User: The target is a DUF4180 domain-containing protein from Acinetobacter, possibly just one domain of it, and the binder is a 65-residue minibinder.

Target sequence: MAHMLQLFHNTRILIIPQNEATTYSLHNINDLLSLAFAENIALIALPVTSLEKCFFQLENRIAGEFIQKFVNYKIRLAFVGNIEKYIHNSKALTDFVYESNHGKACWFIENYAELEHKLKQELKN

Starting binder: SLGEKAEEIIKAYVKNGYDKKALRKALREVFPEPLAEKMYKYSVEFFEGGMSLELAIQYFKNMLQ

What does the site look like?

Advisor: It spans the target's N-terminal stretch, strand residues including Q6, F8 and I15, loop residue P17, and helical residues Q18 to E20, Y112, A113 and E116. The binder meets it with helices 3 and 4 and the loop between them. All structures and binding effects here are computed predictions, and experiments might disagree.

User: What does G49H do?

Advisor: Predicted affinity decreases sharply. In helix 3, the backbone of G49 hydrogen-bonds to the backbone of target Y112 and A113, while the histidine variant cannot be placed reliably. Such a close approach probably leaves little room for a side chain. The starting design remains the parent, the one on which mutations are made until a variant improves on it.

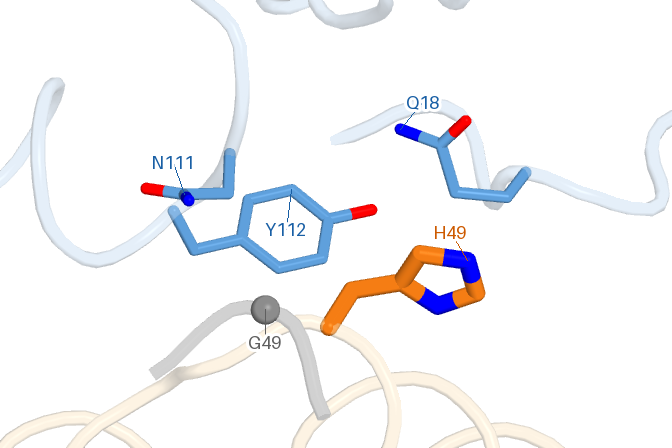
G49H near target Q18, N111 and Y112, with the old residue in gray, the new in orange and target residues in blue. Each close-up shows one of several predicted models, with close polar atoms joined by dashes; the text follows the consensus of the predictions, so the two can differ.

User: And Y59F with M63E?

Advisor: The pair brings a large predicted loss. In helix 4, Y59 rests against target M4, Q6 and P17, and M63 grazes target H3. Removing the hydroxyl and adding a charge leaves the binding mode uncertain, and either could be responsible.

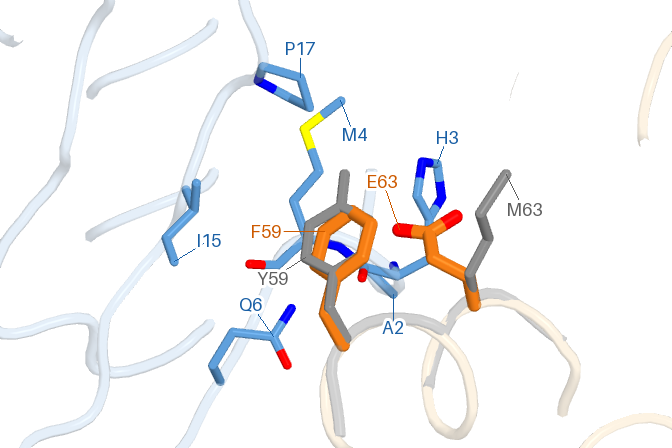
Y59F and M63E, overlaid on the parent's pose near target H3, M4, Q6 and P17.

User: What about Y42N?

Advisor: It is predicted to impair binding severely. Y42, in helix 3, lies against target P17 and hydrogen-bonds to target E20. The variant has no dependable placement, perhaps because a small, polar asparagine covers the proline poorly.

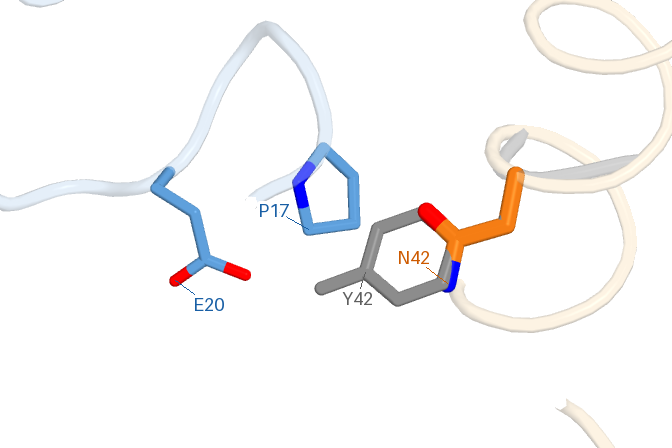
Y42N, overlaid on the parent's pose near target P17 and E20.

User: F46M together with N62F?

Advisor: Predicted affinity decreases steeply, with no clear docking arrangement. The ring of F46, in helix 3, meets target P17 and Y112. N62, in helix 4, touches target H3 and hydrogen-bonds to the backbone of target L5. Methionine lacks that ring and phenylalanine's side chain cannot make that bond, so both may contribute.

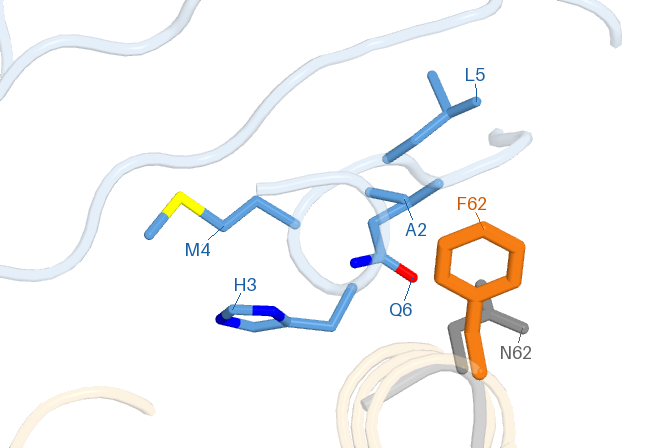
N62F, overlaid on the parent's pose near target H3, L5 and Q6.

User: How do K41L and M63W fare?

Advisor: Predicted affinity increases, and this variant becomes the parent. K41, in helix 3, has no lasting contact, whereas leucine reaches target N19. Tryptophan trades methionine's glancing touch on target H3 for contact with target M4, while Y59 loses target P17. Burying more surface may help, though neither mutation can be credited alone.

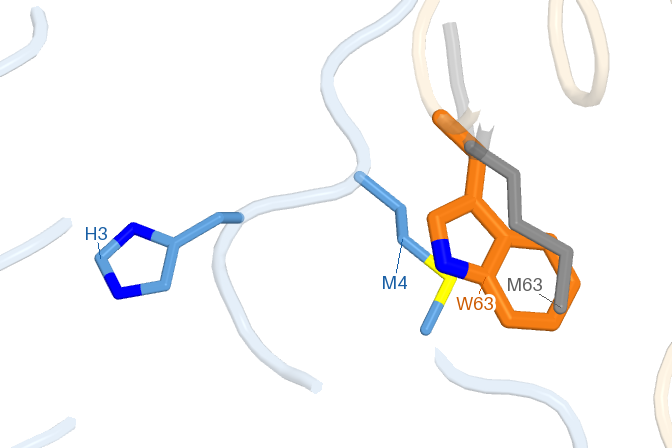
M63W beside target H3 and M4.

User: What about Y59F with N62F?

Advisor: This is a predicted loss. Position 59 shifts from target M4, Q6 and I15 to target I15 and P17. F62 touches target H3 and L5 but gives up the bond to the latter's backbone, and binder Q58 stops resting on target Q6. Nonpolar contact seems a poor substitute for the polar groups removed.

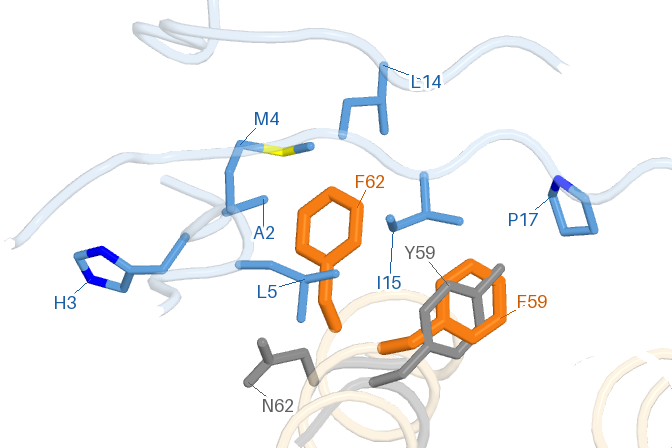
Y59F and N62F near target H3, L5, I15 and P17.

User: L41F and Y59W?

Advisor: They are predicted to impair binding greatly. F41 loses leucine's contact with target N19, and W59 keeps target I15 but loses target M4 and Q6. The larger rings engage less of the site, suggesting a poor fit.

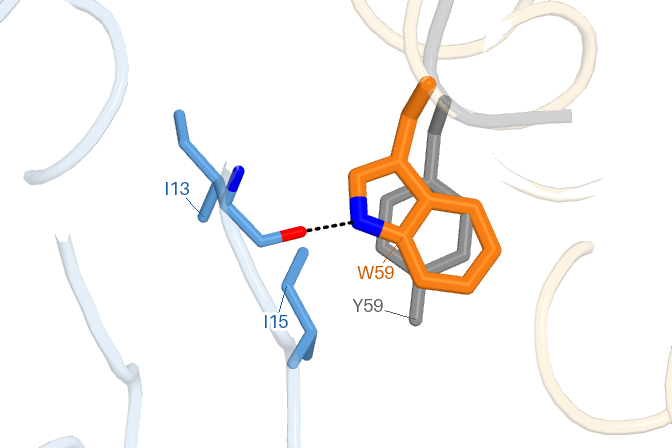
Y59W near target I13 and I15, with the parent overlaid on the variant's pose.

User: What does G50K do?

Advisor: A large predicted loss follows. G50, in the loop, only brushes target A113 and E116, yet lysine leaves the binder without a convincing placement. The turn may need glycine's small size or backbone freedom.

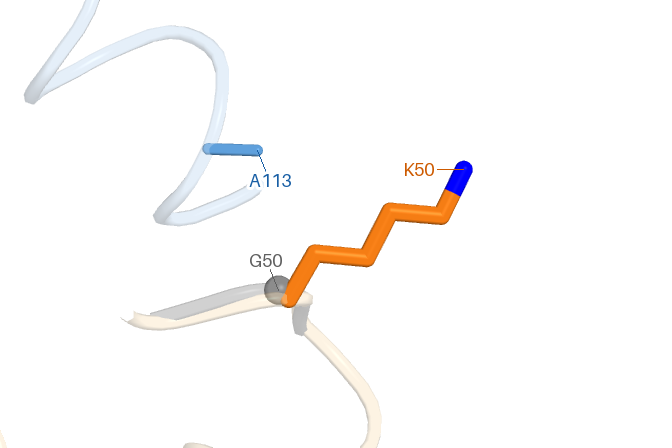
G50K, overlaid on the parent's pose near target A113.

User: And E8A with W63M?

Advisor: Predicted affinity is about unchanged, so the parent stays. Position 8, in helix 1, has no stable target contact either way. M63 touches target H3 instead of M4, while Y59 regains target P17 and N62 regains target H3. Tryptophan appears dispensable.

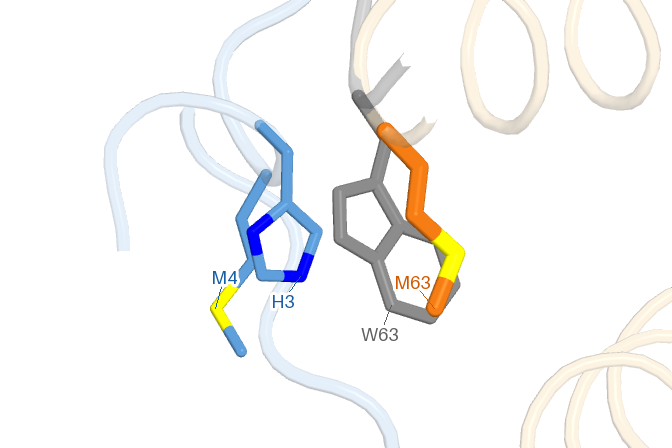
W63M beside target H3 and M4.

User: F46T with Y59R?

Advisor: Predicted affinity decreases markedly, and the complex is poorly defined. The mutations remove the rings facing target P17 and Y112 and target M4, Q6 and I15. A short threonine and a charged arginine may both suit these largely nonpolar patches badly.

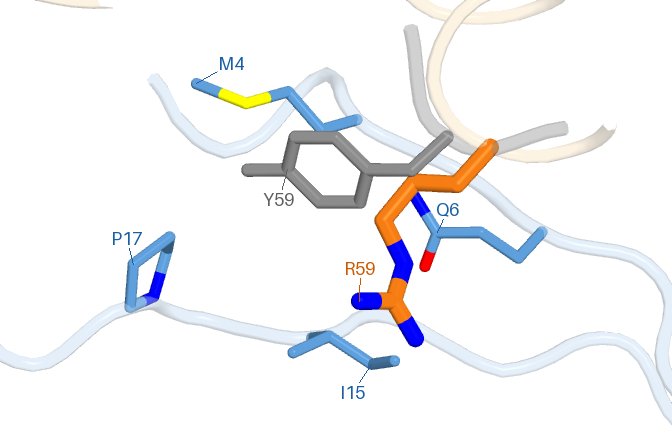
Y59R, overlaid on the parent's pose near target M4, Q6, I15 and P17.

User: How about E48D?

Advisor: Predicted binding holds steady, and the mutation is not kept. Neither acid at this helix 3 position consistently reaches the target, so length probably matters little.

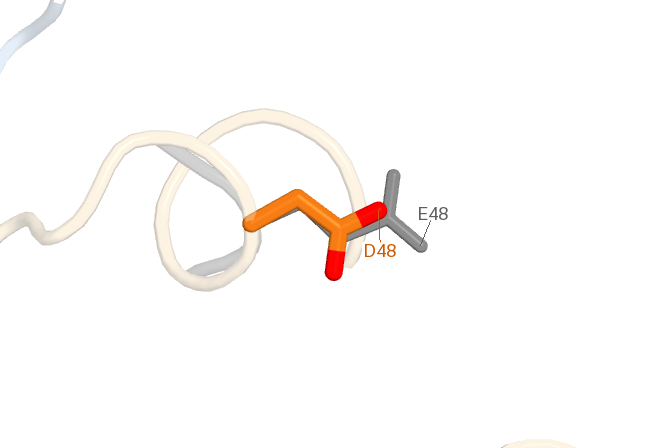
E48D, with no target residue close enough to draw.

User: F46I and L55K?

Advisor: Together they give a large predicted loss, with no trustworthy placement. L55, in helix 4, nestles among target Q6, F8, I15 and E116, where lysine might bury a charge. Isoleucine also removes the ring facing target P17 and Y112, so the effects cannot be separated.

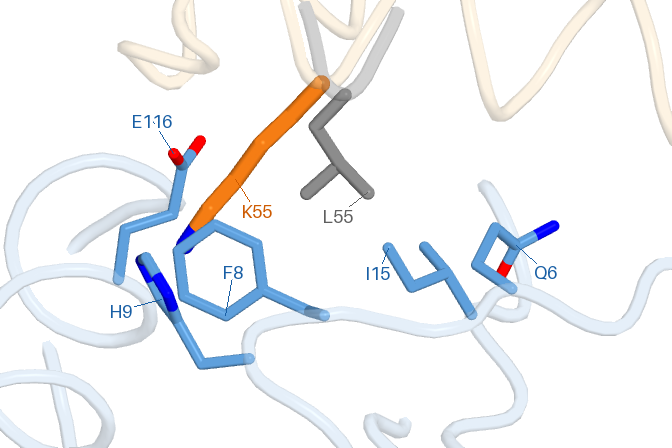
L55K, overlaid on the parent's pose near target Q6, F8, I15 and E116.

User: What does P34K do?

Advisor: It is predicted to improve binding, and joins K41L and M63W in the parent. Neither residue at position 34 holds a target contact, although W63 now meets target H3. The contacts do not clearly explain the result; replacing proline may subtly adjust helix 3.

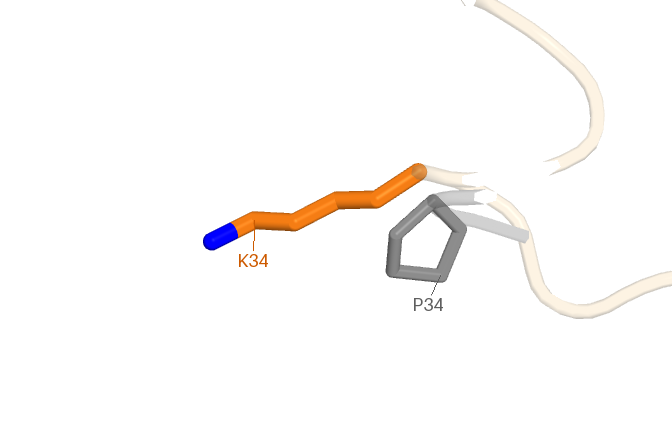
P34K, with no target residue close enough to draw.

User: E45D with N62E?

Advisor: Predicted affinity decreases greatly. E45, in helix 3, hydrogen-bonds to the backbone of target Q18 and N19 and the side chains of target N19 and Y112. The shorter aspartate loses the bonds to target N19 and its packing against target Y112. E62 touches target Q6 but drops the bond to target L5.

Elsewhere, L41 and Y42 lose target N19 and F46 loses target P17, although Y59 gains bonds to the backbone of target M4 and I15. Reach at position 45 and a hydrogen-bond donor at 62 may both matter.

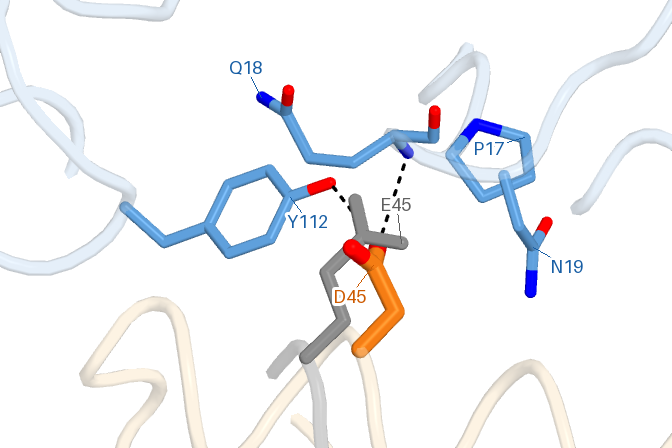
E45D beside target P17, Q18, N19 and Y112.

User: And G50K on this parent?

Advisor: It again brings a large predicted loss. Glycine's faint contact with target A113 and E116 gives way to an uncertain binding mode, consistent with a turn that cannot accommodate lysine.

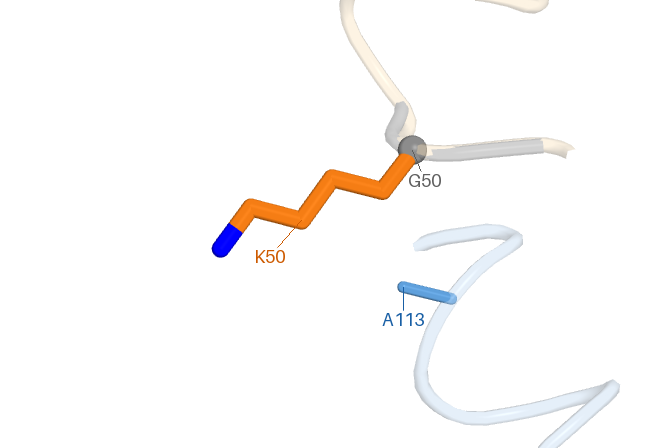
G50K, overlaid on this parent's pose near target A113.

User: Y42Q and Y59D?

Advisor: These are predicted to impair binding severely, and no reliable arrangement emerges. Y42 covers target P17 and N19 and bonds to target E20, while Y59 now lies along target H3, M4 and Q6. Smaller polar residues probably cannot replace that aromatic surface.

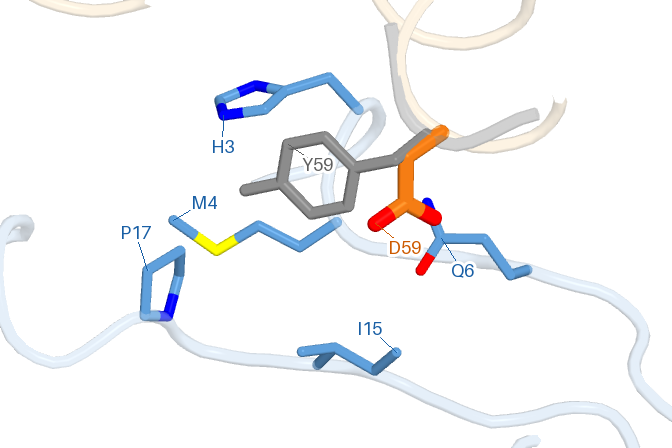
Y59D, overlaid on the parent's pose near target H3, M4 and Q6.

User: What about Y42I?

Advisor: Predicted affinity stays about level, so the parent keeps tyrosine. Isoleucine touches target P17 and E20 without the hydrogen bond. Meanwhile, M51 gains target I15, Y59 bonds to target H3, N62 touches that same histidine, and E45 packs less against target Y112. Given the Y42N result, nonpolar cover of target P17 seems more important than the bond to target E20.

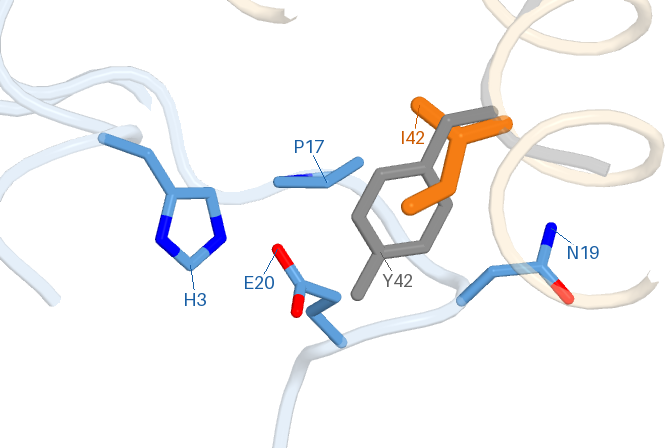
Y42I with target H3, P17, N19 and E20.

User: E8A by itself?

Advisor: There is essentially no predicted change, and it is not carried forward. Neither glutamate nor alanine engages the target from helix 1. This suggests that W63M, its earlier partner, is roughly neutral too.

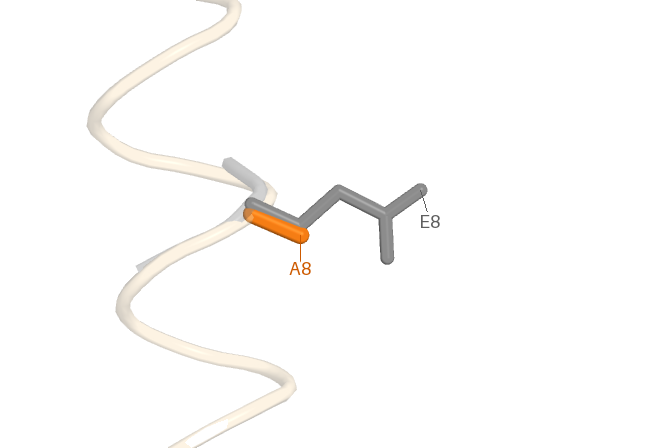
E8A, with no target residue close enough to draw.

User: And F46N?

Advisor: Predicted affinity decreases sharply. Without the ring against target P17 and Y112, the binder has no well-defined placement. This single mutation suggests that the patch needs nonpolar bulk that asparagine lacks.

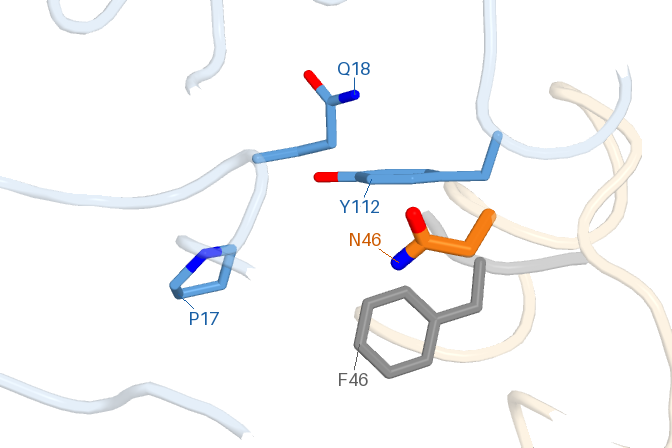
F46N near target P17, Q18 and Y112.

User: Which design comes out best?

Advisor: The one carrying P34K, K41L and M63W, with a large predicted gain over the start.

Its sequence: SLGEKAEEIIKAYVKNGYDKKALRKALREVFPEKLAEKMYLYSVEFFEGGMSLELAIQYFKNWLQ

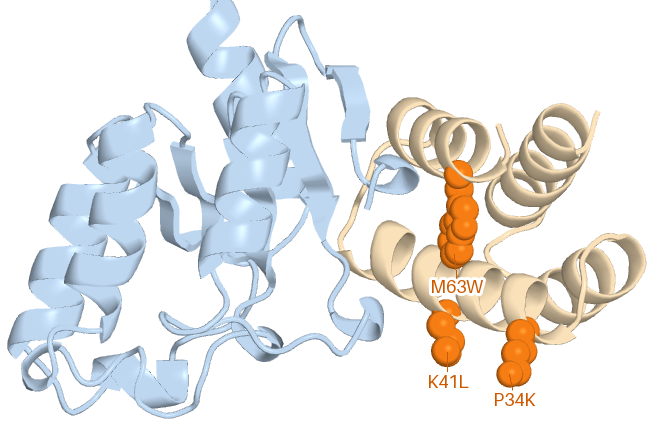
The whole final complex, with the target pale blue, the binder pale orange and side chains that differ from the start as orange spheres.

User: What does this target want from a binder?

Advisor: The predictions favor nonpolar cover of target P17 and Y112, with phenylalanine at binder position 46 and tyrosine or isoleucine at 42. Beside them, the longer acid E45 reaches target Q18, N19 and Y112. Glycines at 49 and 50 appear to allow a close approach, and S52, never varied, bonds to target E116.

On helix 4, they favor leucine at 55 against target F8 and I15, tyrosine at 59, and an amide at 62 to bond with the target's strand backbone, as Q58 also does. The evidence for 45, 55, 59 and 62 comes only from paired mutations. Lysine at 34 is favored without direct contact, leucine at 41 probably helps, and 63 accepts tryptophan or methionine.

The predictions argue against bulky residues at 49 or 50, small polar ones at 42 or 46 and, less certainly, a shorter acid at 45 or charges at 55, 59 and 62.